Side-chain changes in a minibinder against an RNA 2',3'-cyclic phosphodiesterase

The target was the RNA 2',3'-cyclic phosphodiesterase of Sporolactobacillus, possibly a single domain of it: MSNHFFLAIPIAENLRSLLYETTDPFLESVCYKRRTDPRDYHITLFFFGGVDEERQENLNRTVARVTEKISAFQVILTGIDGFGEKHHPRVLFASLAPNHSLEALREKLSRELAEIGFVTESRPFHPHITLAKRWIEGELYHDLPVMDCAVSGKSWEVNGISLFRVRPGMSPQYQSVANFPFRNK

The starting binder was a helical protein of 69 residues: SEEEKRRIQEEYDPLIEEVRQLLRSGEDEAARELFDAISSEEGLKAFDKYPELGDQFDLLTDEFYSVLG

This is the structural model for those sequences.
């Protein structure tokens, strides 16, 4: 019954491989409970939770109306970092350079989604690509090793966004159920 | 074990939603305190055991850090 949806930017295939391979030595040496499948890498824009069919239709129409007016933009990786505890971060993630186009897209989506009854966050957000989560207690207490040099400055063109459905317990965990290309593609 | 799953979901689903609501209302300290409380050893064991609940918690975690850093 848990039919949960989120709107996100999918990651270019070559960067999925880069992120996976760059972090593999570290992630083989420590224990996270959940390592993200590279096919599931994304930048979350909005989490909706359960959405019935009527609301999905309105959601899709609204997102399409926004995205058809959006020009493609570049997203730039800046490194690998962690949220939560300094020495055993709860989330390992790829960090992004500040991005006005991404912030503007999210702001436009937030306004339009609020008008059709979705709860939205209007504050600036911390966009990121989750690579692993749920550090297992009793593991390493050392500083997070530096993995930045292989990923810093890598970029791709974002030319659309997608609505994903969560597939509990499956791999890949997320299913694209709608795609919203940007304009001039 | 379906009965145990239901009891655990009834315990954690409202708490996960409350964290989300606290975030969205700008009550950041309260949201962090509740998020930390449900991220206990007992909570994390429940999330590992029941994939649907765990996936909801993992998405909450992403939302939490996208807002609060």
């Amino acid at each position: 019954m848990s039919n949960h949806f989120f709107l996100a930017i999918p990651i270019a295939e070559n960067l999925r491989s880069l992120l996976y391979e760059t972090t593999d030595p570290f992630l083989e040496s420590v224990c996270y409970k959940r390592r993200t499948d590279p096919r599931d890498y994304h930048i979350t824009l909005f989490f909706f939770g359960g959405v019935d069919e009527e609301r999905q239709e309105n959601l899709n129409r609204t997102v399409a109306r926004v995205t058809e007016k959006i020009s493609a933009f570049q997203v730039i990786l800046t490194g690998i970092d962690g949220f939560g505890e300094k020495h055993h971060p709860r989330v390992l993630f790829a960090s992004l350079a500040p991005n006005h186009s991404l912030e503007a897209l999210r702001e436009k989506l937030s306004r339009e989604l609020a008008e059709i009854g979705f709860v939205t966050e209007s504050r600036p957000f911390h966009p990121h690509i989750t690579l692993a989560k749920r550090w297992i207690e009793g593991e390493l207490y050392h500083d997070l090793p530096v993995m930045d040099c292989a990923v810093s400055g890598k970029s791709w063109e974002v030319n659309g966004i997608s609505l994903f459905r969560v597939r509990p317990g499956m791999s890949p965990q997320y299913q694209s159920v709608a795609n919203f290309p940007f304009r001039n593609k | 074990s379906e009965e145990e799953k239901r009891r655990i979901q009834e315990e954690y689903d409202p708490l996960i939603e409350e964290v989300r609501q606290l975030l969205r209302s700008g009550e950041d300290e309260a949201a962090r305190e509740l998020f930390d409380a449900i991220s206990s050893e007992e909570g994390l064991k429940a999330f590992d055991k029941y994939p649907e609940l765990g996936d909801q918690f993992d998405l909450l975690t992403d939302e939490f850090y996208s807002v609060l850093g």

The site combined nonpolar target residues (F6, F47, F83, V91, V166) with basic ones (K33, R34, R90, R123, K133, R134). The binder met it mainly through its fourth helix, with further contacts from the other three. All structures and effects on binding described here were computed, and none was measured in a laboratory.

The first trial made E52N in helix 4, after which the binder was predicted to bind as before. E52 had rested against target P168, which the shorter asparagine only grazed. That contact and the charge appeared dispensable, and the starting design remained the running best.

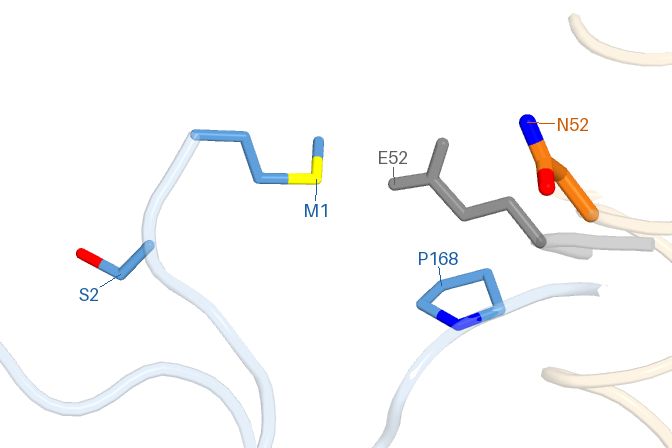
E52N near target M1, S2 and P168, with the old side chain gray, the new one orange and target residues blue. These views use one predicted model apiece and draw its polar contacts as dashes; the discussion ignores those that don't recur across predictions.

The modelled interaction was unaffected by Y65F+V67A, also in helix 4, and the pair was not kept. F65 preserved the tyrosine's packing against target F83, G84, R90 and V91, suggesting that the ring mattered more than its hydroxyl. Position 67 exchanged target E121 for R123.

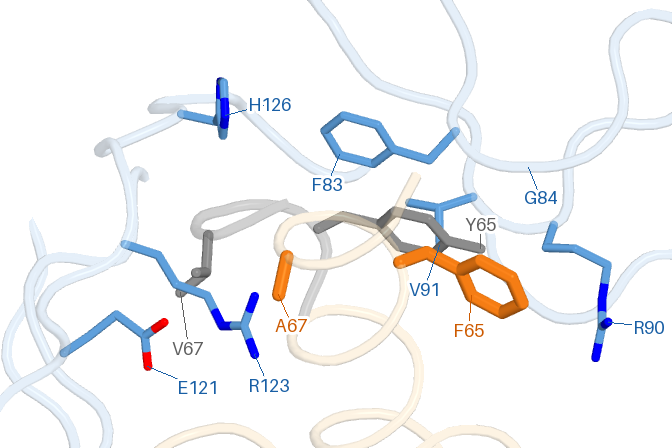
Y65F+V67A with target F83, R90, V91, E121 and R123.

The S39Y variant, altered in helix 2, was predicted to be the stronger binder and became the running best. Serine had hardly reached target R90, whereas tyrosine lay against it, and binder Y65 gained a hydrogen bond to the same residue. An aromatic ring offers arginine a broad surface, which may explain the gain.

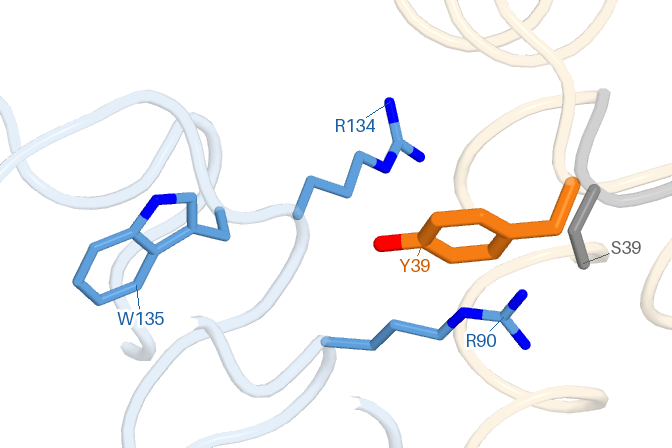
S39Y with target R90, R134 and W135.

With D36N+L59P+E63H, computed binding rose again, and all three mutations were carried forward. In helix 2, N36 replaced a salt bridge to target R90 with a hydrogen bond. In helix 4, P59 touched target F47 and Y174 as well as the leucine's partners, F6 and V166. H63 kept the packing on target F47, added F46, and hydrogen-bonded to the F47 backbone and E121. Binder Y39 meanwhile lost its packing on R90. Proline usually strains a helix, but its compact ring may have suited this nonpolar patch; no mutation could be credited alone.

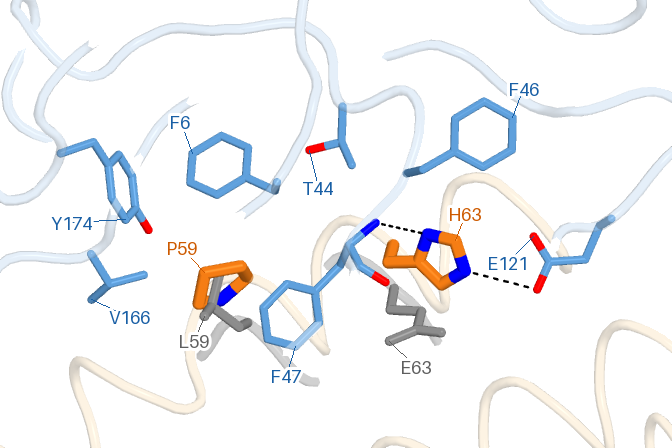
L59P and E63H with target F6, F46, F47, E121, V166 and Y174.

For F35W in helix 2, predicted affinity fell far below that of the running best, and the mutation was discarded. Tryptophan packed against target R90, which phenylalanine had only brushed, while binder R20 and R24 lost contacts with target V119 and T120. The local contacts did not explain the fall, although the larger ring may have disturbed the binder's own packing.

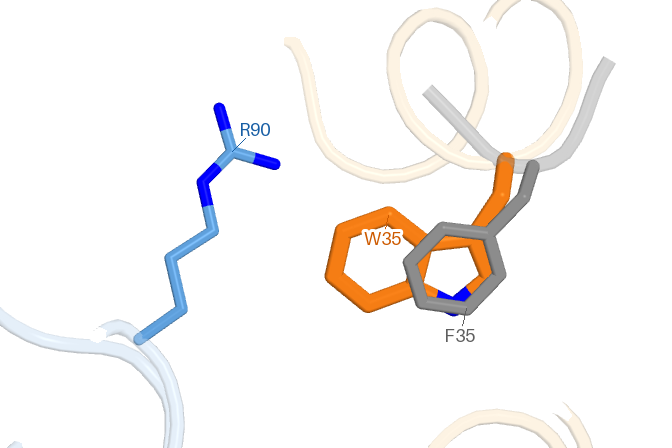
F35W beside target R90.

After D28M+D48L+Q56K, the binder was expected to bind much more loosely, and the set was dropped. M28 in helix 2 gave up a salt bridge to target R123. L48 in helix 3 traded one with R134 for packing on K33 and I136. K56 in helix 4 stayed against target H4 and P168 but lost M1 and a hydrogen bond to the S2 backbone. Removing acids and adding a base plausibly suited this basic site poorly.

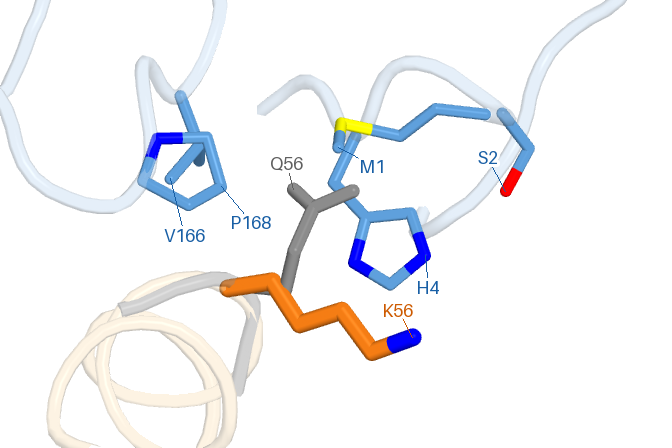
Q56K with target M1, S2, H4, V166 and P168.

The predicted interaction was essentially unchanged by D28E, which was not retained. The longer acid made no stable target contact, so the salt bridge to R123 vanished at no evident cost. Loss of that bridge alone was therefore unlikely to explain the preceding trial.

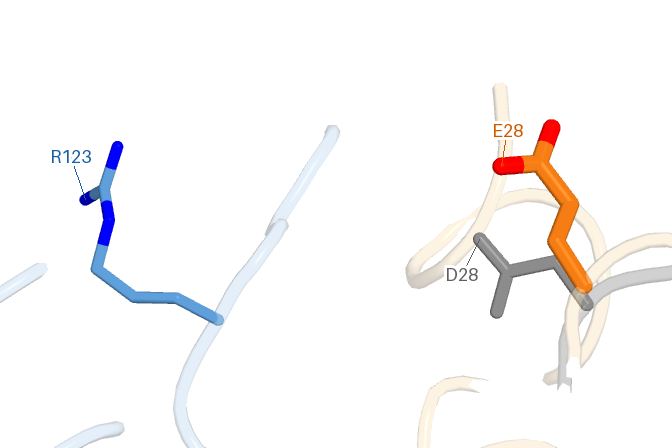
D28E beside target R123.

The D55V+P59E variant was modelled as the weaker binder and was set aside. In helix 4, D55 had formed a salt bridge with target R34 and hydrogen bonds with G169 and Q173; valine merely packed on H4, V166 and P168. E59 kept only target F47 among the proline's partners. Either the lost polar contacts or the charge introduced at a nonpolar patch could have been responsible.

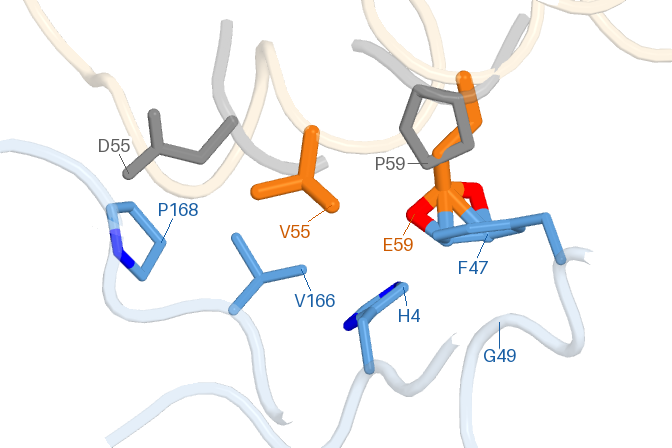
D55V+P59E with target H4, F47, V166 and P168, the old binder laid onto the new pose.

P59F+D62L+Y65E, all in helix 4, sent computed binding sharply down and was rejected. F59 retained the proline's partners, and E65 still touched target F83 and V91 while gaining a salt bridge to R90. L62, however, exchanged hydrogen bonds to target H42 and T130 and a salt bridge to K133 for packing alone. That loss was a plausible cause, though bulk at 59 or removal of the ring at 65 may have contributed.

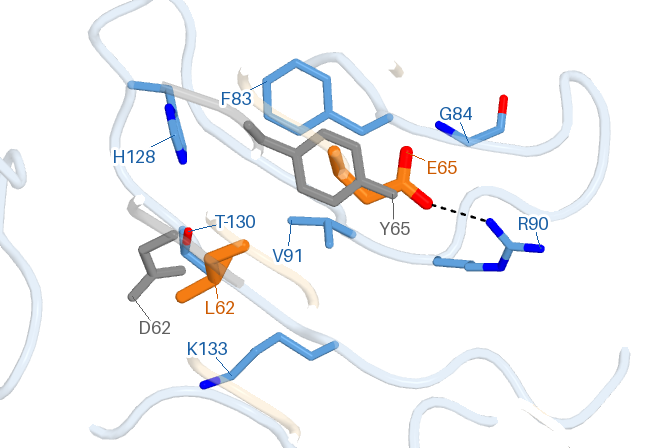
Y65E and D62L with target F83, R90, V91, T130 and K133.

For H63L, predicted affinity matched that of the running best, which stayed in place. Leucine still packed on target F47 but lost F46 and the histidine's hydrogen bonds, suggesting that those bonds added little net stability.

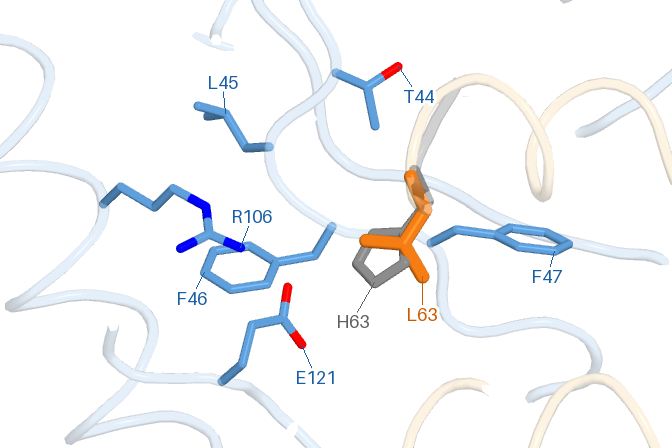
H63L with target F46, F47 and E121.

After R20M+Q56R, the binder was predicted to bind more tightly, and this variant became the running best. In helix 1, R20 had hydrogen-bonded to the backbone of target F47, F48 and V119; methionine simply packed on F47. R56 preserved the glutamine's contacts with target M1, S2 and P168 and hydrogen-bonded to H4, while binder D13 and I16 gained packing on M1 and H4, respectively. Closer coverage of the target's N-terminus may have helped, but the two mutations were not separated.

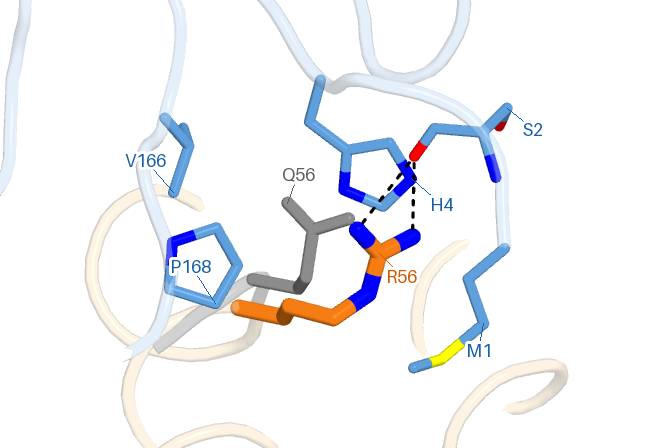
Q56R with target M1, S2, H4, V166 and P168.

The modelled interaction suffered greatly with Y39N+D55P, and neither mutation was kept. N39 made a backbone hydrogen bond to target R90, which the tyrosine by then scarcely touched. P55 still packed on target Q173 but lost the salt bridge to R34 and the hydrogen bond to G169. New salt bridges from binder E41 and D48 did not compensate. As with valine, losing the acid at 55 was a likely cause, possibly compounded by another proline in helix 4.

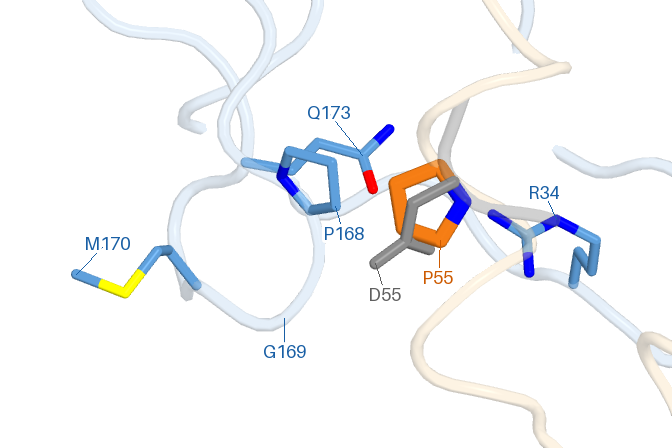
D55P with target R34, P168, G169, M170 and Q173.

The D58Y variant, altered in helix 4, was predicted to be by far the weaker binder and was discarded. D58 had formed salt bridges with target R34, K133 and R134 and a hydrogen bond with Q173. Tyrosine packed against the same basic residues but could not balance their charge, and the binder shifted on the target. This single mutation pointed to the acid as an anchor.

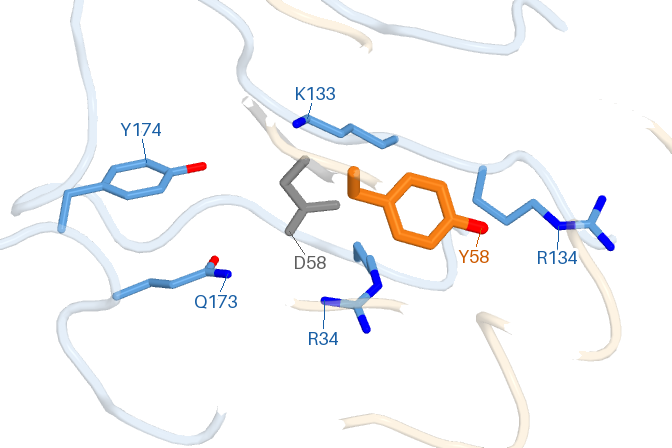
D58Y with target R34, K133, R134, Q173 and Y174.

R24L+D58S likewise brought computed binding far down and was not adopted. L24 in helix 1 packed on target V119, as arginine had. S58 hydrogen-bonded to target Q173 and, through its backbone, to K133, but the salt bridges disappeared and the pose again moved. With a small and a large neutral residue faring alike, lost charge was the simplest explanation.

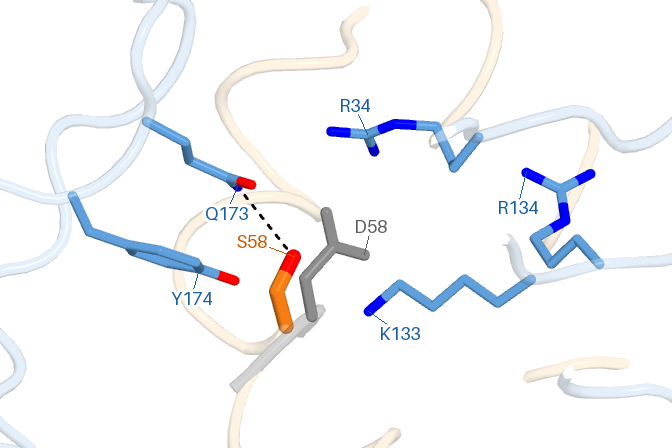
D58S with target R34, K133, R134, Q173 and Y174.

For Y39L+A46Y+V67I, predicted affinity decreased, leaving the running best unchanged. L39 packed on target R90, position 46 in helix 3 had no lasting target contact before or after, and I67 added target R123 to E121. Binder D13, F35 and D48 lost packing elsewhere, but the contacts did not identify the mutation responsible.

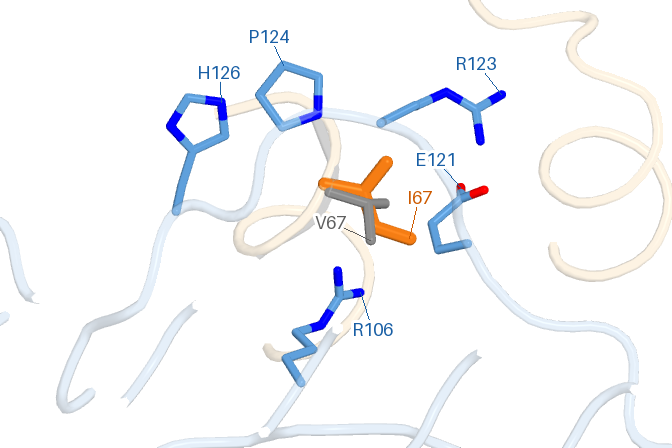
V67I with target R106, E121, R123, P124 and H126.

After E52M+D55N+V67R, all in helix 4, the binder was expected to bind far more loosely, and the set was rejected. No reliable pose emerged, so new contacts could not be assigned. E52 had touched target P168, V67 had touched E121, and D55 had paired with R34. Losing two acids and adding an arginine may have disfavored the basic site, consistent with the other replacements of D55.

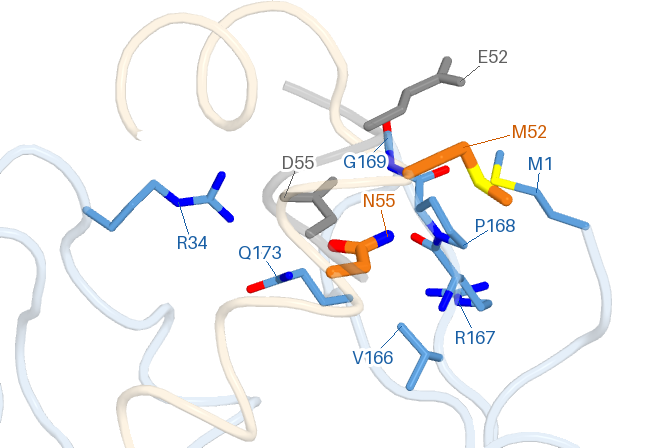
D55N and E52M with target R34, P168, G169 and Q173, the variant laid onto the earlier design's pose.

The best design overall carried R20M+D36N+S39Y+Q56R+L59P+E63H. It was predicted to bind far better than the start, with a confidently modelled interface: SEEEKRRIQEEYDPLIEEVMQLLRSGEDEAARELFNAIYSEEGLKAFDKYPELGDRFDPLTDHFYSVLG

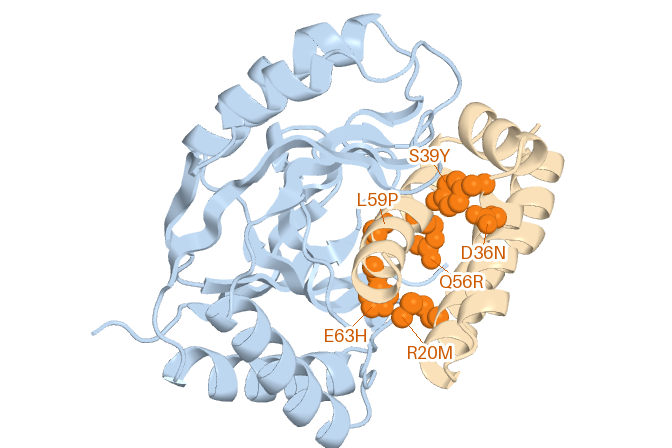
The final complex, with the target pale blue, the binder pale orange and side chains differing from the start as orange spheres.

The predictions favored an acidic face on binder helix 4. The clearest requirement was D58, facing target R34, K133 and R134. D55, facing R34 and G169, and D62, facing H42 and T130, also appeared worth preserving, although they were replaced only alongside other mutations. Nonpolar contacts accompanied these acids: a compact residue at 59 against target F6, F47, V166 and Y174, histidine or leucine at 63 against F47, and an aromatic ring at 65 against F83 and V91. Tyrosine at 39 was favored over serine, and M20 with R56 was favored as a pair, while positions 28 and 52 tolerated conservative changes. The predictions argued against removing the central acids, against tryptophan at 35 and, less certainly, against a charge at 59.